The starting design was a 66-residue minibinder set against a sliding clamp. No assay was run, so all structures and effects on binding are a model's predictions.

Target sequence: MKFSKQTIDILKNFSQINPSIMLTKGSFIMTKTINSVVYAEAEIPDVIDEDVGIYDLNSFLSMLNIVGADAEVTHDLSTGEIIIRGDKMKIVDRSCDPTTIVKPKKRLQMPVADLVFQISASDFEKLIKASRMMKLTDLSVEPINGKLVITAKSKESQSTFSVEVGDYEGDNVFNFDMKIDNMQFINSDYKVEISAQGAAKFSSENGVAYVVVLEATSQFK

Starting binder sequence: MSEEELLEIIEKYNINEPREYVFKFKLDDDIELKIPPEIAWDLTQEELEKLIELYYKIKKKKEKEK

Backbone model:
């Protein structure tokens, strides 16, 4: 199997969610945090030709970078070895036992969404950047005066940062609360689908999606 | 997964204890089930539906015993 730059960039991002990953045959990858609060998935342009457990994803990505863009990866099932071969270079490493890797058991299915909206890459980047500068820890999605508003806030600060993301014409009263630290996402435009059952899905047109579990302070009426 | 295993999940994890992150299922006006993410993500849709059904039966049975 070979990994394009696009797939490597996705795997670098997923390494921030979980330091290990289980790769399965096909063109779909997924991961989750150890505490099960963040799920990430991606359709990739490459084909995984053999299942492989990777204990240290950052180390694996560094080995791919050393060998170069034409690196051919093989999982030798008879030896349990990961072989990374380039023009002049060969790295031999070991696969991880899949049973020791924290991973999703299946692709996550979202419940029917109670709220759908979009956020631009520019607005999302500003929201995250301003929140980090202002030490804000939480996002709350609420209808305010006929508008859908995302507010970054913290218990420890009177400062807030708000972004208006659209109109709200519904009759529901809600606050969907999320931890900003759970939003280590690739910068992109996102379709956002929120279920009052406790999940928010952020989907990119680039085939990457994240699901974040809502904070228990979330309410929907 | 068997009904007995689902009952053990309800008891072992104290599904309605306060947590920072939970999935919430409103079963009727007086009954809400809260499932921690580490349980909810590991269940199939069928298993989740059975867990919800068992929890509801347990709550209705206790309501009658009042």
């Amino acid at each position: 199997m070979k990994f394009s730059k696009q797939t490597i960039d996705i795997l670098k991002n997923f390494s921030q969610i979980n330091p290990s990953i289980m790769l399965t045959k096909g063109s779909f990858i997924m991961t989750k945090t150890i505490n099960s609060v963040v799920y990430a998935e991606a359709e990739i342009p490459d084909v995984i030709d053999e299942d492989v457990g990777i204990y240290d994803l950052n180390s694996f990505l560094s080995m791919l970078n050393i060998v170069g863009a034409d690196a051919e990866v093989t999982h030798d099932l008879s030896t349990g070895e990961i072989i990374i071969r380039g023009d002049k270079m060969k790295i031999v490493d070991r696969s991880c036992d899949p049973t020791t890797i924290v991973k999703p058991k299946k692709r996550l299915q979202m419940p029917v969404a109670d709220l759908v909206f979009q956020i631009s890459a520019s607005d999302f980047e500003k929201l995250i950047k301003a929140s980090r500068m202002m030490k804000l820890t939480d996002l709350s999605v609420e209808p305010i005066n006929g508008k859908l508003v995302i507010t970054a806030k913290s218990k420890e600060s009177q400062s807030t940062f708000s972004v208006e993301v659209g109109d709200y014409e519904g009759d529901n009263v809600f606050n969907f609360d999320m931890k900003i630290d759970n939003m280590q996402f690739i910068n992109s435009d996102y379709k956002v689908e929120i279920s009052a059952q406790g999940a928010a899905k952020f989907s990119s047109e680039n085939g990457v999606a994240y699901v974040v579990v809502l904070e228990a302070t979330s309410q929907f009426k | 997964m068997s009904e007995e295993e689902l009952l053990e999940i309800i008891e072992k994890y104290n599904i309605n204890e306060p947590r920072e992150y939970v999935f919430k299922f409103k079963l009727d006006d007086d009954i809400e089930l809260k499932i921690p993410p580490e349980i909810a993500w590991d269940l199939t849709q069928e298993e989740l539906e059975k867990l919800i059904e068992l929890y509801y039966k347990i709550k209705k049975k206790k309501e009658k015993e009042k």

The binder's first strand and the preceding loop lay along target Q197, G198 and V213 to S218, with backbone hydrogen bonds from binder E20 and K24. From the second helix, binder W41 reached a largely hydrophobic patch including target V37, V38, Y39, L108 and V213. Beside it, binder D42 formed a salt bridge with target K32.

## Trial 1: P37T/E38Y

In the binder's second helix, P37 rested against target S36 and V213, while E38 only grazed target N35 and S36. Predicted binding was sharply reduced by the two substitutions, and the starting design remained the working design. The variant could not be placed reliably, and the modest original contacts did not explain so large a loss.

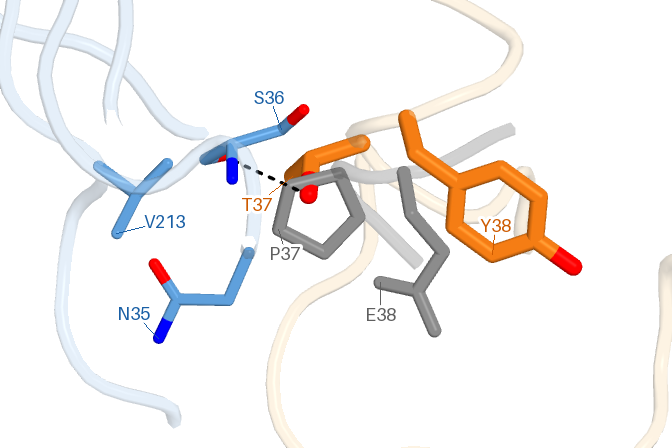
P37T/E38Y near target N35, S36 and V213, with old side chains gray, new ones orange and target residues blue. In every panel, a dashed line is a polar contact in that particular model; a bond that most other predictions lack is treated as absent in the text.

## Trial 2: V22P/K24S

Both positions lay in the first strand. V22 touched target A216, and K24 hydrogen-bonded to the backbone of target Q197, A216 and S218. The variant ranked far lower and was discarded, having no dependable binding geometry. Proline lacks an amide hydrogen and may have distorted the strand, while serine has much less reach than lysine. Either could have been responsible.

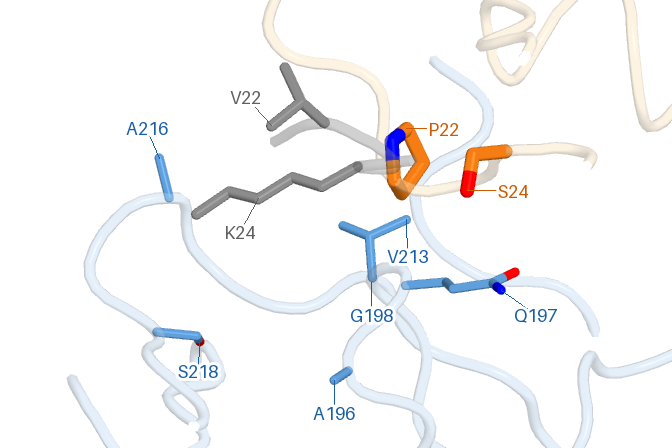
V22P/K24S beside target Q197, A216 and S218.

## Trial 3: E20Q/F23Y

Loop residue E20 formed a salt bridge with target K179 but also sat near the like-charged target E215. In the strand, F23 packed against target G198 and V213. Predicted binding was improved, and this became the working design.

Q20 gave up the salt bridge but kept the backbone hydrogen bond to target A216, and Y23 still touched target V213. Relief of charge repulsion may have helped, as may a hydroxyl suited to a partly exposed ring, but the two effects were not separated.

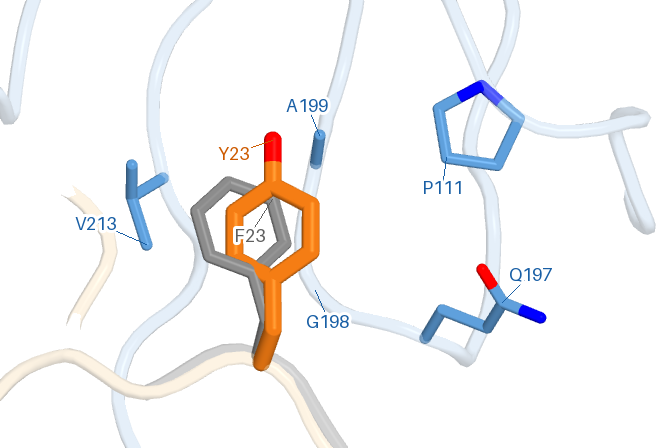
F23Y among target P111, Q197, G198, A199 and V213.

## Trial 4: Y21Q/E38Y

Just before the strand, Y21 lay against target V37, K179, V213 and E215 and hydrogen-bonded to target N182. E38 was at the interface's fringe. By the model, this variant was much less likely to bind, and it was dropped. Its position on the target was uncertain. Glutamine can form hydrogen bonds but probably could not cover the two valines as a ring did.

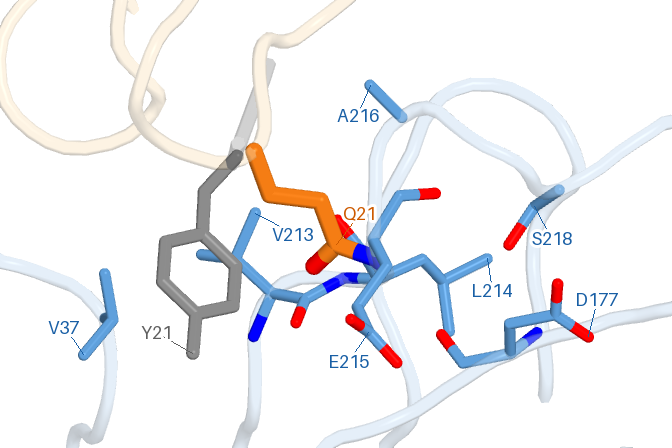
Y21Q, overlaid on the earlier design's pose, near target V37, V213 and E215.

## Trial 5: Y21L/E38D

The same positions were varied again, with leucine replacing the well-packed Y21 and a shorter acid replacing the peripheral E38. This pair was predicted to weaken binding greatly and was rejected. No credible complex emerged. Together with trial 4, this suggested that neither polarity nor hydrophobicity alone replaced the tyrosine, although position 38 changed both times.

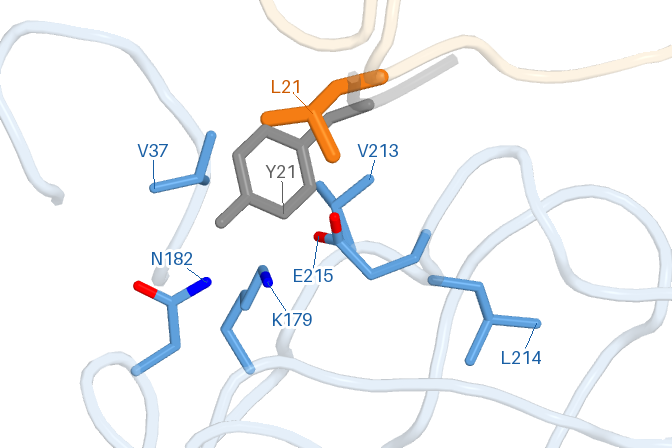
Y21L near target V37, K179, N182 and V213.

## Trial 6: D42F/L43P

In the working design, D42 ended the second helix with a salt bridge to target K105, and the backbone of L43 hydrogen-bonded to target K106. The substitutions were expected to hurt considerably and were set aside. The model found no convincing placement. Phenylalanine removed a negative charge from a lysine-rich surface, and proline may have disturbed the backbone there.

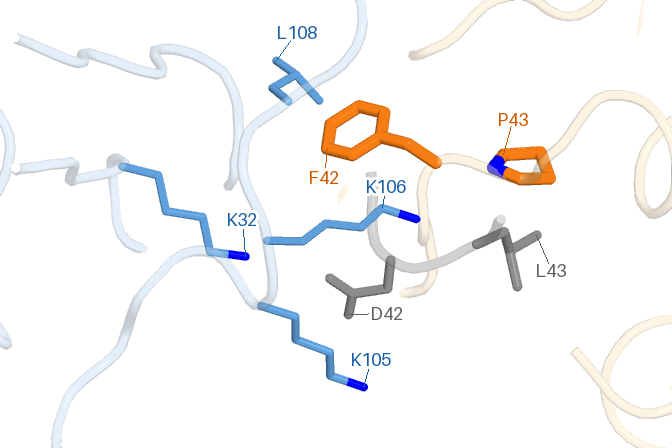
D42F/L43P, overlaid on the earlier design's pose, near target K32, K105, K106 and L108.

## Trial 7: I15F/P37T/Q45N/I58K

Of these four binder residues, only P37 consistently touched the target, at S36 and V213. I15 lay in a loop, and Q45 and I58 in the third helix. The variant ranked higher, and all four substitutions were carried forward.

T37 stayed against target V213 and hydrogen-bonded to the backbone of target S36, something proline's side chain cannot do. N45 bonded through its own backbone to target Q109 and also to the backbone of target M110. F15 and K58 made no lasting contact. Binder Y23 gained packing against target P111, G198 and A199, while binder Q20 lost its bond to target A216 and binder Y21 lost target K179 and N182. The new hydrogen bonds plausibly outweighed these losses, though no single substitution could be credited.

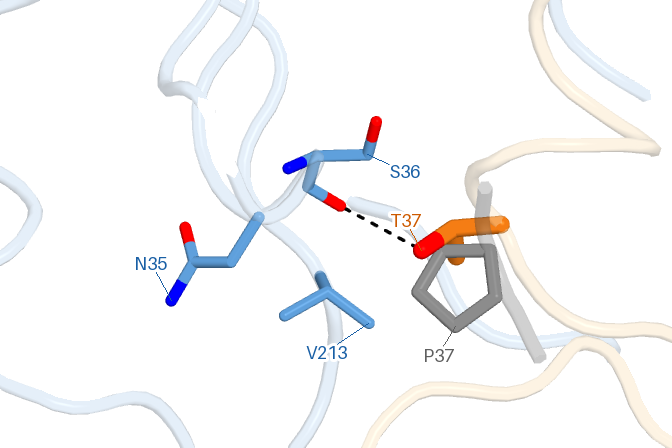
P37T beside target N35, S36 and V213.

## Trial 8: D42E/E47D

D42 now lay against target K105 and hydrogen-bonded to its backbone, while E47, in the third helix, formed a salt bridge with target K106. Although both substitutions preserved charge, predicted binding was reduced, and neither was kept.

The longer E42 reached target K32 for a salt bridge but lost the backbone bond. The shorter D47 lost its salt bridge, and binder T44 no longer touched target Q109. Side-chain length therefore seemed to matter as well as charge.

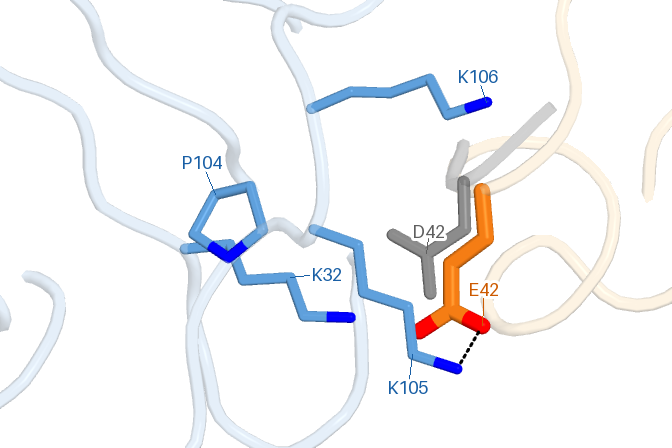
D42E among target K32, P104, K105 and K106.

## Trial 9: F25M/D42E

Here the exchange of D42, with its bond to the target K105 backbone, accompanied that of F25, which rested on target Q197. The variant ranked lower, so the working design stood.

M25 still touched target Q197. E42 again traded the backbone bond for a salt bridge to target K32, and its own backbone bonded to target K106. Binder W41 and N45 gained some packing, and binder T44 lost some. Two declines sharing D42E suggested that aspartate fitted better, without isolating it.

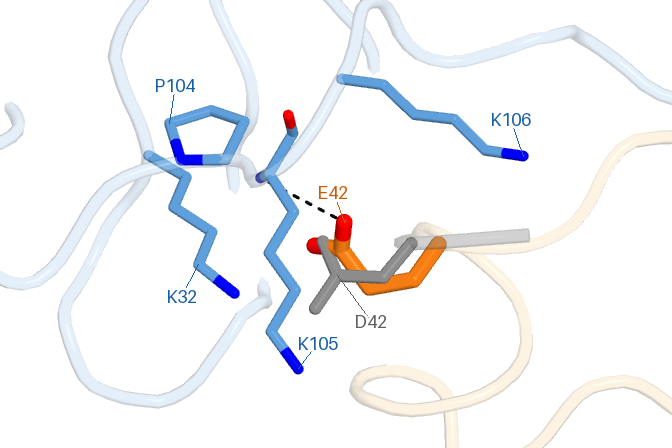
D42E near target K32, K105 and K106.

## Trial 10: Y23M/W41L

Two aromatic residues were exchanged for nonaromatic ones. Y23 covered target P111, Q197, G198 and A199, and W41 contacted target S36 through Y39 and L108. The model rated the variant far less likely to bind, and it was abandoned. It had no well-defined pose. Methionine and leucine are hydrophobic, but probably could not fill the space occupied by the broad rings.

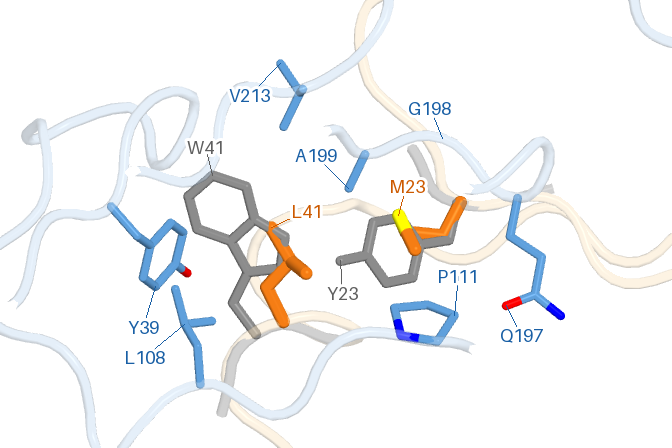
W41L/Y23M near target Y39, L108, P111, G198 and V213.

## Trial 11: Y21E/W41F/D42N/K60E

Y21 packed against target V37 and V213, W41 occupied its hydrophobic patch, and D42 held target K105. K60, in the third helix, had no persistent target contact. Predicted binding was greatly reduced, and the set was not retained. No trustworthy arrangement was found. A charge beside two valines, a smaller ring and a neutralized acid beside lysines could each have contributed.

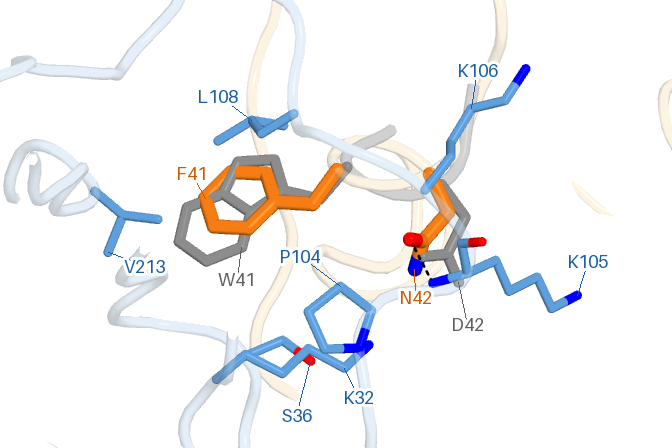
W41F/D42N near target K32, S36, K105, L108 and V213.

## Trial 12: E38Y/I52V

E38 only brushed target S36, and I52, in the third helix, made no regular contact with the target. The pair was predicted to strengthen binding and gave the new working design.

Y38 likewise hardly touched target S36, and V52 made no contact of note. Binder W41 gained packing on target V213, and binder N45 replaced T44 in packing on target Q109. The same shifts had appeared in trial 9, so the contacts did not explain the gain. The design now held both substitutions from trial 1, suggesting that their effect depended on the surrounding sequence.

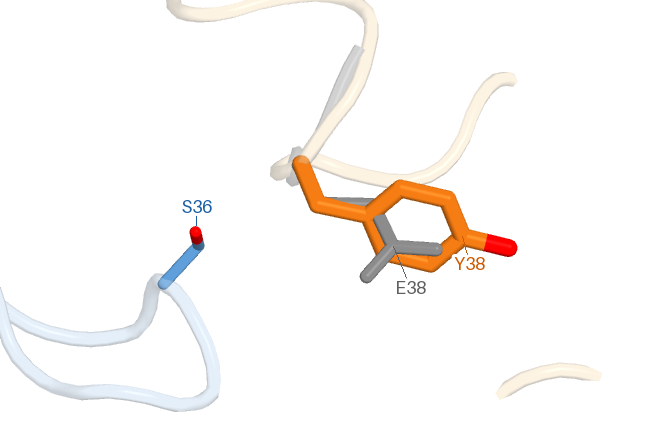
E38Y beside target S36.

## Trial 13: K24R/F25M/W41Y/N45Q

K24 paired backbone to backbone with target Q197, which F25 also touched. W41 spanned target S36 through Y39, L108 and V213, and N45 bonded to target Q109 and M110. These substitutions were expected to hurt badly, and none was adopted. The binder's placement became unreliable. As in trials 10 and 11, losing the large tryptophan ring was a likely cause, though other changes accompanied it.

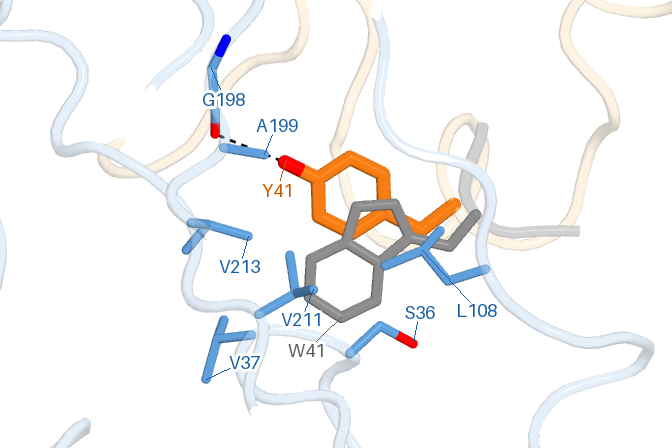
W41Y among target S36, V37, L108, V211 and V213.

## Trial 14: Y23E/F25L/N45T/E47F

Y23 and F25 packed around target Q197, N45 held target Q109 and M110, and E47 paired with target K106. The variant ranked far below the working design and was discarded. The model could not settle on a pose. Glutamate probably suited the largely nonpolar surface of target P111, G198 and A199 poorly, and F47 could not form the salt bridge.

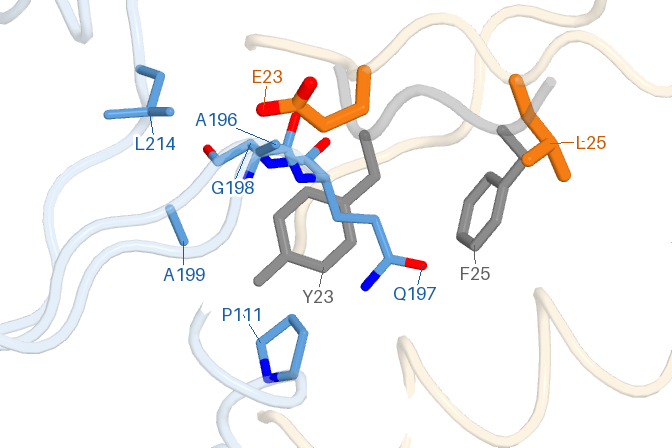
Y23E/F25L, overlaid on the earlier design's pose, near target P111, Q197, G198 and A199.

## Trial 15: K34L/K61E

Neither K34, in the second strand, nor K61, in the third helix, stayed in contact with the target. Predicted binding was reduced, and both lysines were kept. L34 and E61 were no more engaged, so the contacts offered no explanation. An effect on the binder's fold or net charge was possible.

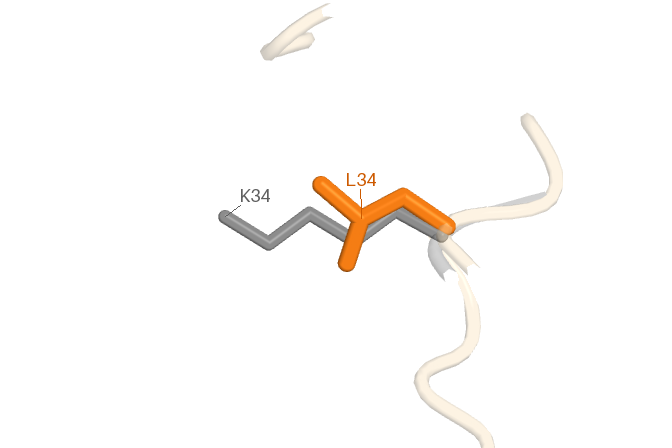
K34L, with no target residue close enough to be drawn.

## What the target favored

The best design was that of trial 12, carrying I15F/E20Q/F23Y/P37T/E38Y/Q45N/I52V/I58K. It ranked far higher than the start, and its predicted interface was confident.

Final binder sequence: MSEEELLEIIEKYNFNEPRQYVYKFKLDDDIELKIPTYIAWDLTNEELEKLVELYYKKKKKKEKEK

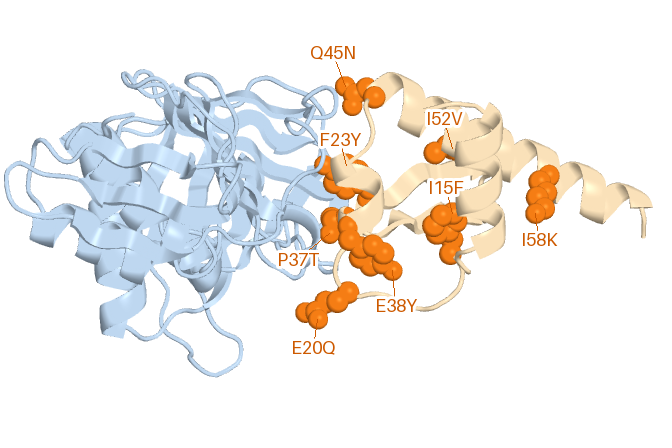
The final complex, with the target pale blue, the binder pale orange and side chains that differ from the start as orange spheres.

The predictions favored an aromatic core on the binder: W41 in the patch formed by target V37, V38, Y39, L108 and V213, Y21 over target V37 and V213, and Y23 across target P111 and Q197 to A199. Beside these, binder K24 paired with the backbone of target Q197, and binder F25 packed against that residue.

At the rim they favored short polar side chains that reached the target's backbone: T37 to target S36, D42 to target K105 and N45 to target M110. Binder position 47 appeared to need an acid long enough to reach target K106.

Because substitutions were always tested in groups, each preference remained an inference. On that evidence, the predictions argued against shrinking W41, replacing Y21 or Y23 with nonaromatic residues, placing proline at binder position 22 or 43, and changing the length or charge of the binder's acids at positions 42 and 47.